Interviewer: The target is an odorant-binding protein from Agrilus: MKILLFLLSCAFISNRIEASPMNEAQLANAAKLIRNVCQPKLKISDKLIENMHKGDFPENEKVMCYLECVLRMGQLMKNGKFDEKSALSQIPTLPPERQQPTRDSIKKCAEKGQNDDKCLAAFETAKCIYFDNPENYFLP

The starting binder is a nanobody: DVQLQASGGGSVQAGGSLRLSCVASQNIDDFNFMGWYRQVPGSQRERVALISEYFIEYAGSVEGRFTISRDNAKNSIYLQMNNLKPEDSAVYYCRAGGIFSYWGQGTQVTVSS

The two are predicted to dock like this:
């Protein structure tokens, strides 16, 4: 039991420590895995998720808490708030062409993620990131 | 495979107008957004305008002079360019955004003084 939990923890850390940039296919696969966890948990429809990629961010509780699940699975949330330090530390794992645009969006939007309501914090951060650079939005 | 066909470029004097068209080979609702980009030789492509079902966005340098629009029935987007300036001279590219990026061939816009 303890050895298995340690190995799982090391596997996640090891993947990040290797610091090899993902290619676009690997990023898409990682996003799909996160969606497969968060979408059924929040019971959010395909249409609501797809419409966010088109720029539709309604203040719907399922949408906001889905985005919280997504950001938390990416280790971008800490204590119910967006964690800029953790987000910036993960930039080197992104495809090279996404690294600087994503860094810029995180720096512009991090303060939006400090609401005491974690779902609203995640929602405001993700929405800010989208409209800062829609062509670079890759959240599931 | 997705194909984007851009057209409508040409030469005009400063203050003139042009209308660019981009026709997609599939339903444009399948994309997250579409847009127009432009490139001057030796520079990177710059975003001019984006459009989706839910938003329109313009670069600050063209806001108020350019209008992007959609016609879903014709699988097309358009860029109406008014009050053209010499600095608007560039190759204009149509883009469709989604999981993958698709680019049309460029169409040259030349604005003379």
């Amino acid at each position: 039991m303890k050895i298995l939990l340690f190995l799982l923890s090391c596997a996640f850390i090891s993947n990040r420590i290797e610091a090899s940039p993902m290619n676009e296919a690997q990023l898409a696969n990682a996003a799909k895995l996160i969606r497969n966890v968060c979408q059924p948990k929040l019971k959010i429809s395909d249409k609501l998720i797809e419409n966010m990629h088109k720029g539709d961010f309604p203040e719907n509780e399922k949408v906001m808490c889905y985005l919280e699940c997504v950001l938390r699975m990416g280790q971008l949330m800490k204590n119910g708030k967006f964690d800029e330090k953790s987000a910036l530390s993960q930039i080197p794992t992104l495809p090279p062409e996404r690294q600087q645009p994503t860094r810029d969006s995180i720096k512009k939007c991090a303060e939006k993620g400090q609401n005491d309501d974690k779902c609203l914090a995640a929602f405001e951060t993700a929405k800010c990131i989208y409209f800062d650079n829609p062509e670079n939005y890759f959240l599931p | 495979d997705v194909q984007l066909q851009a057209s409508g470029g040409g030469s005009v004097q400063a203050g003139g107008s042009l209308r660019l068209s981009c026709v997609a080979s599939q339903n444009i609702d399948d994309f997250n957004f579409m847009g127009w980009y432009r490139q001057v030789p030796g520079s990177q492509r710059e975003r001019v305008a984006l459009i989706s079902e839910y938003f329109i966005e313009y670069a600050g340098s063209v806001e108020g002079r350019f209008t992007i629009s959609r016609d879903n029935a014709k699988n097309s987007i358009y860029l109406q360019m008014n009050n053209l300036k010499p600095e608007d001279s560039a190759v204009y590219y149509c883009r469709a955004g989604g999981i993958f990026s698709y680019w049309g061939q460029g169409t040259q816009v030349t604005v003379s003084s």

Where do they meet?

Designer: At a patch of helix and loop formed by target residues N51 and H53 to D56, along with Y130 to E135. The binder's CDR1 and CDR2 loops gather around target K54, while its Y37, R47 and R95 reach target E135. Numbering is sequential along each chain, with no antibody scheme. Every structure and change in binding here is computed rather than measured.

Interviewer: What happens to binding when the binder carries F31→W?

Designer: It is predicted to deteriorate sharply. Binder F31, in CDR1, only grazes target K54, yet with tryptophan there is no reliable bound pose. That faint contact does not explain the loss.

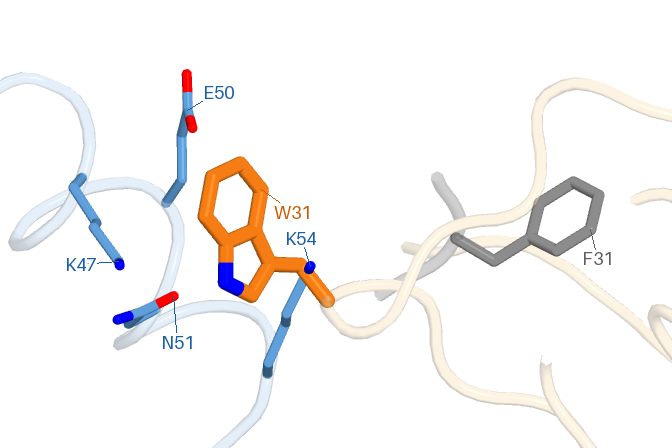
F31→W overlaid on the parent's pose, with the old side chain gray, the new one orange, and target K47, E50, N51 and K54 blue. Throughout, dashed lines are the polar contacts of just the one model drawn; the text goes by what most predictions agree on, which may be fewer bonds.

Interviewer: Would S52→H with F55→Y help or hurt?

Designer: Hurt badly, by the prediction. In the parent's CDR2, S52 hydrogen-bonds to the backbone of target K54, and F55 nestles against target K54, G55, Y130, F131 and P134. The variant cannot be placed with confidence. Either larger side chain might crowd the site.

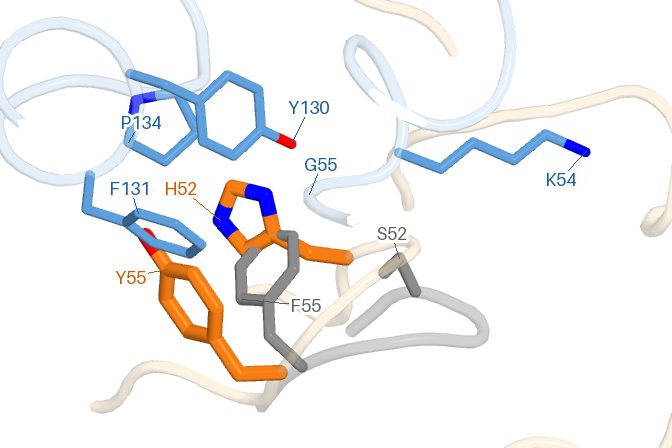
S52→H and F55→Y on the parent's pose, with target K54, G55, Y130, F131 and P134.

Interviewer: Is F31→L expected to enhance or reduce affinity?

Designer: Expected to reduce it greatly. Leucine keeps the hydrophobic character, but no convincing complex emerges, which suggests that hydrophobicity alone is insufficient here.

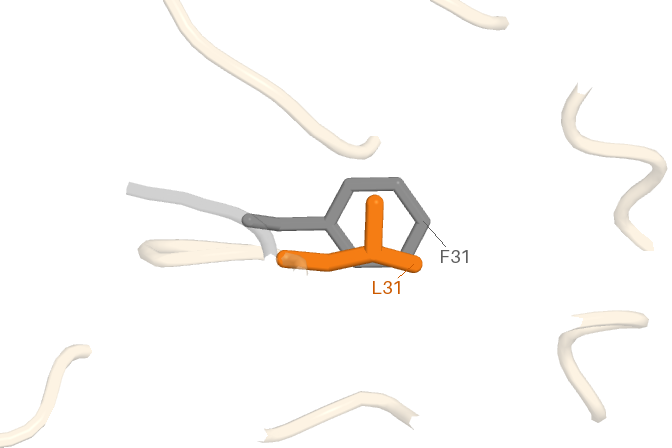
F31→L on the parent's pose, with no target residue near enough to draw.

Interviewer: What happens with F31→K and F55→V together?

Designer: Predicted binding falls steeply, and the pose becomes uncertain. Valine probably cannot cover the target surface that binder F55 spans, but other mutations at binder position 31 hurt alone, so either could be responsible.

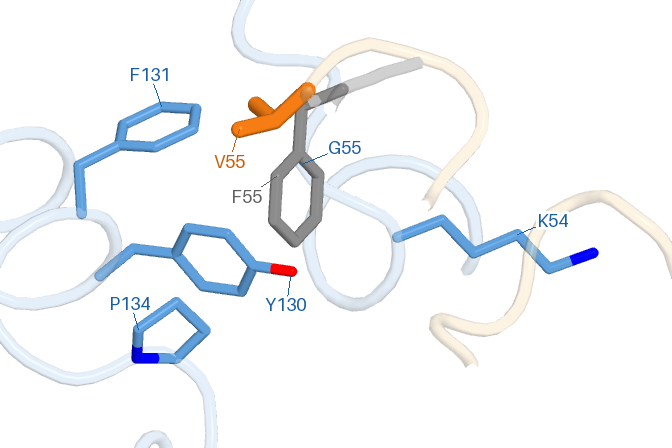
F55→V on the parent's pose, with target K54, G55, Y130, F131 and P134.

Interviewer: Would F33→M help or hurt?

Designer: It is predicted to hurt a great deal. Binder F33 rests against target P134 and E135, and methionine leaves no dependable pose. Aromatic faces pair well with proline rings, and a flexible chain may be a poor substitute.

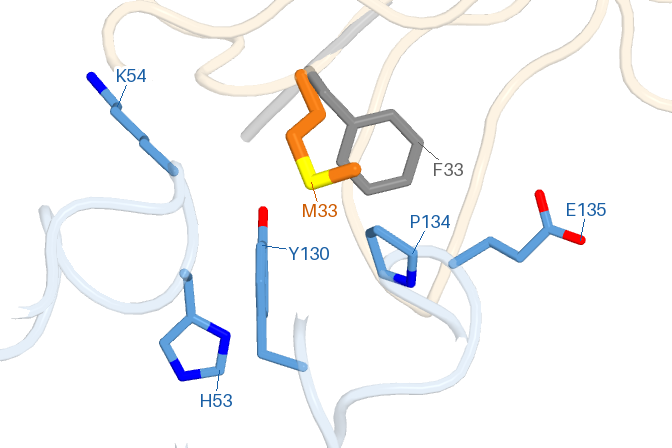
F33→M on the parent's pose, with target H53, K54, Y130, P134 and E135.

Interviewer: Is F33→W enhancing or reducing?

Designer: Expected to be neither. Tryptophan meets target P134 and E135 as phenylalanine does, consistent with a preference for an aromatic ring. The parent keeps F33.

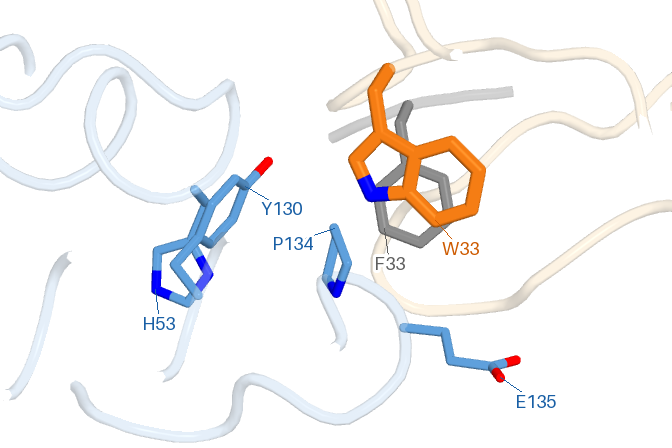
F33→W beside target H53, Y130, P134 and E135.

Interviewer: What does N32→P do to binding?

Designer: Modelled binding deteriorates severely. Binder N32 lies against target H53, whereas the variant has no trustworthy placement. Proline restricts the backbone and removes its amide hydrogen, which may distort CDR1.

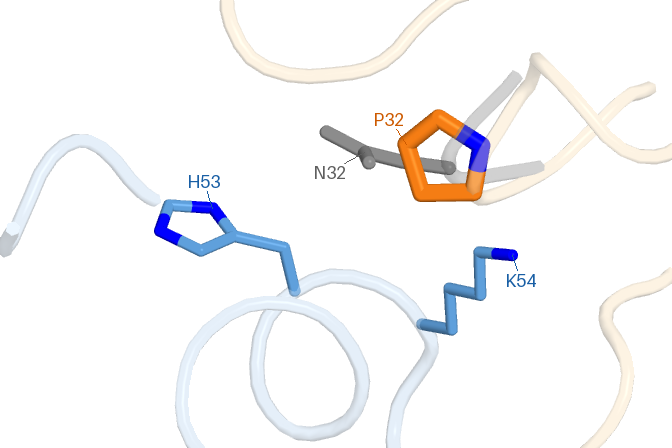
N32→P on the parent's pose, with target H53 and K54.

Interviewer: Would F31→P help or hurt?

Designer: Hurt, in the prediction, though less than tryptophan or leucine there. A glancing contact with target K54 again gives way to an uncertain pose. Perhaps binder F31 mainly supports the shape of its own loop.

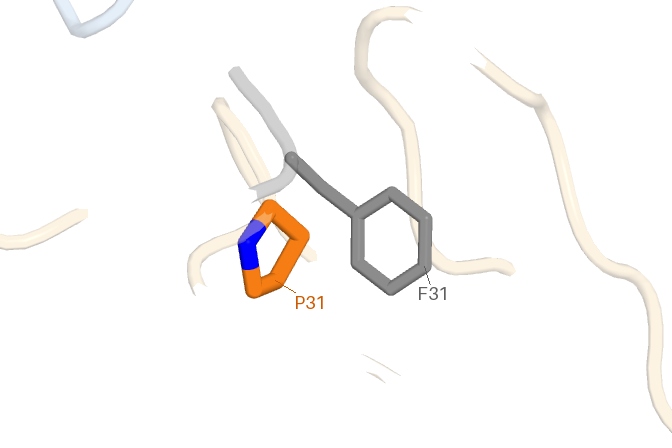
F31→P, with no target residue close enough to show.

Interviewer: Is R95→N expected to raise or lower affinity?

Designer: Expected to lower it considerably. Binder R95, in CDR3, forms a salt bridge with target E135. Asparagine is shorter and neutral, so it cannot replace that pairing, and no clear binding mode remains.

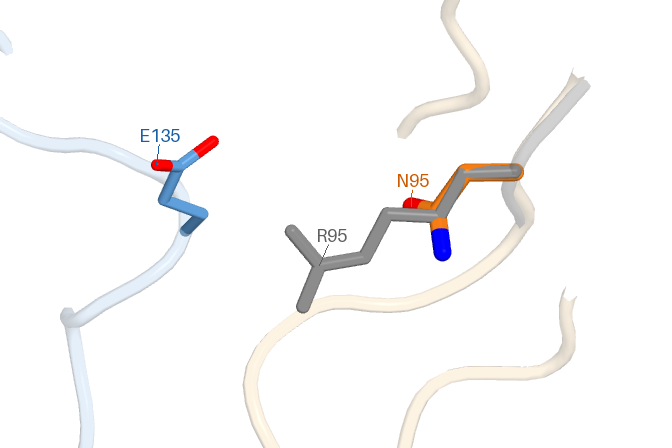
R95→N on the parent's pose, with target E135.

Interviewer: What happens when the binder carries Y54→F and I56→T?

Designer: Predicted binding improves, and this variant becomes the parent. Binder F54 still lies against target N51, K54 and D56, without tyrosine's hydrogen bond to N51. Binder position 56 makes no consistent target contact before or after. Elsewhere, binder R47 loses its salt bridge to target E135, and binder F55 loses touch with target P134. These losses do not explain the gain, and neither mutation can take the credit alone.

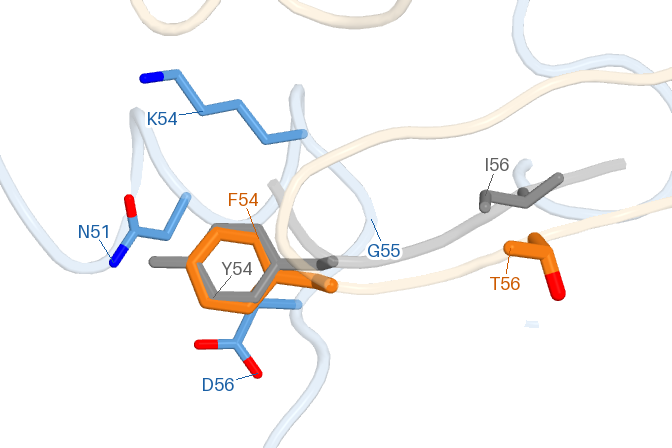
Y54→F and I56→T, with target N51, K54, G55 and D56.

Interviewer: Would D29→E help or hurt this parent?

Designer: Neither, really, as modelled. Binder residue 29 hydrogen-bonds to target K54 through its own backbone in both cases, so side-chain length may matter little. The bridge from binder R47 to target E135 returns without evident benefit, and D29 stays.

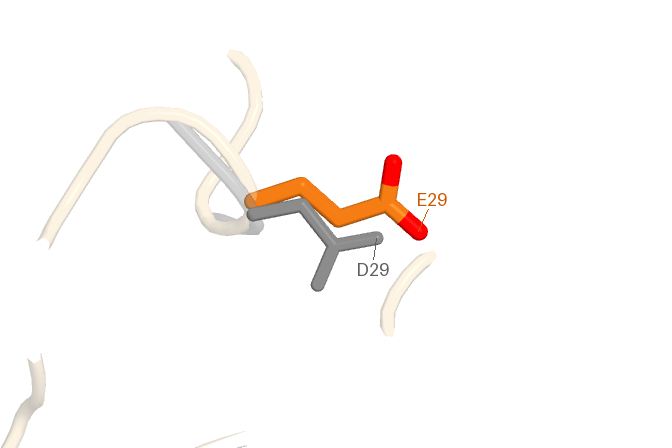
D29→E, with no target residue within drawing range.

Interviewer: Is R95→S enhancing or reducing?

Designer: Expected to be strongly reducing. The parent's R95 both leans on target E135 and pairs with its charge, while serine gives no credible pose. As with asparagine, lost reach or charge could be the cause.

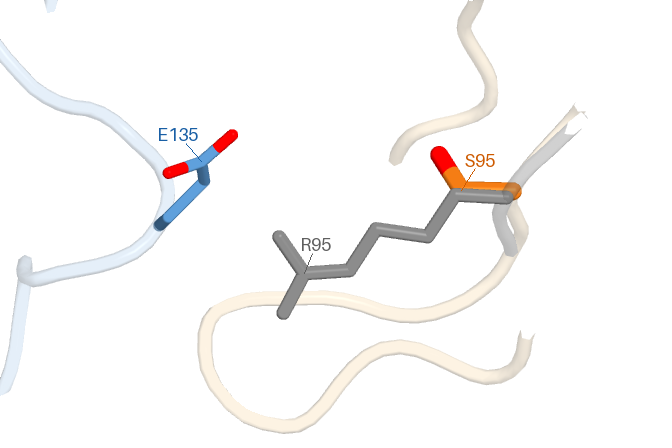
R95→S on the parent's pose, with target E135.

Interviewer: How does binding respond to F33→T with F54→L?

Designer: It is predicted to weaken drastically, with no well-defined complex. The binder gives up one ring against target P134 and E135, and another against target N51, K54 and D56. Losing these broad surfaces is a plausible reason, but their shares cannot be separated.

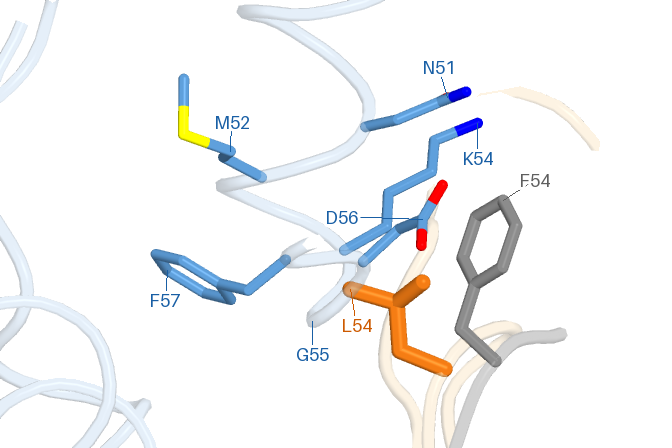
F54→L on the parent's pose, with target residues including N51, K54 and D56.

Interviewer: Would F33→W help or hurt now that the parent has F54 and T56?

Designer: Help, according to the prediction, and W33 is carried forward. It still meets target P134 and E135, while binder R95 stops pressing against E135 but keeps the salt bridge. The contacts offer no clear reason for the gain. The same mutation is neutral in the starting binder, so its value appears to depend on the surrounding sequence.

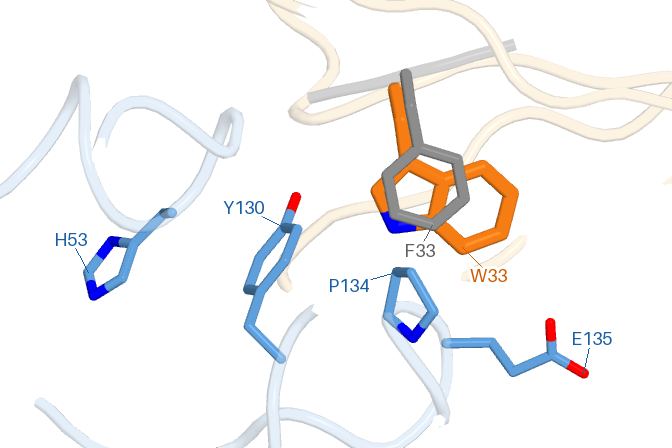
F33→W in the parent carrying F54 and T56, beside target H53, Y130, P134 and E135.

Interviewer: Is N32→Y with F54→Y expected to enhance or reduce affinity?

Designer: Expected to reduce it sharply. Binder position 32 still touches target H53 and K54, and binder position 54 still touches target N51, K54 and D56, without regaining the hydrogen bond. Contact with target P134 passes from binder W33 to F55. That hints at a shifted fit, but hardly explains so large a drop.

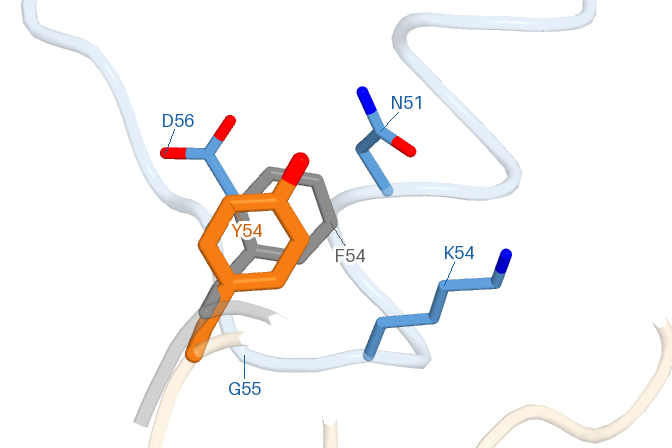
F54→Y beside target N51, K54, G55 and D56.

Interviewer: What happens to binding with E57→M?

Designer: It is predicted to improve greatly, and the mutation is kept. Binder E57 only brushes target F131 and P134, whereas methionine settles against both. A nonpolar chain probably suits those rings better than a carboxylate, which is costly to strip of water. At target E135, binder Y37 gains a close contact and binder R95 loses its salt bridge.

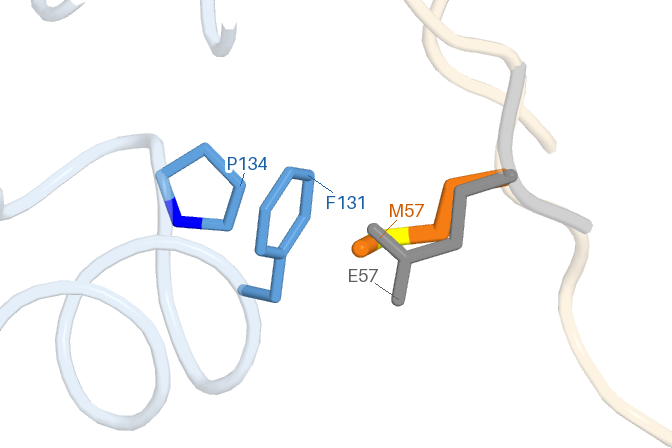
E57→M beside target F131 and P134.

Interviewer: Which design comes out best overall?

Designer: The one carrying F33→W, Y54→F, I56→T and E57→M: DVQLQASGGGSVQAGGSLRLSCVASQNIDDFNWMGWYRQVPGSQRERVALISEFFTMYAGSVEGRFTISRDNAKNSIYLQMNNLKPEDSAVYYCRAGGIFSYWGQGTQVTVSS

It has a confidently modelled interface and is predicted to bind far better than the starting nanobody.

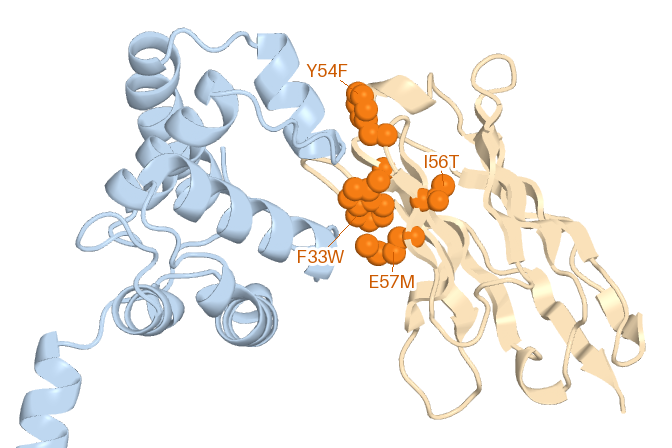
The final complex, with the target pale blue, the binder pale orange, and side chains that differ from the start as orange spheres.

Interviewer: So what does this target want from a binder?

Designer: The predictions favor nonpolar cover for target Y130, F131 and P134, shared among binder L50, F55 and M57. Methionine in place of glutamate at 57 is the clearest single gain. They also favor an aromatic ring at binder 33, preferably tryptophan once F54 and T56 are present.

Around target K54, the favored binder supplies hydrogen bonds from S52 and the D29 backbone, a salt bridge from E53, and the rings of F54 and F55, with N32 against neighboring target H53. Target E135 takes a hydrogen bond from binder Y37 and a salt bridge from binder R47, both in the framework.

In the binder, the predictions argue against proline at 32, methionine at 33, short neutral side chains at 95, and replacing F31. Neither F31 nor R95 makes a steady target contact in the final complex, yet both are sensitive in earlier parents, so a residue with few contacts is not necessarily free to change.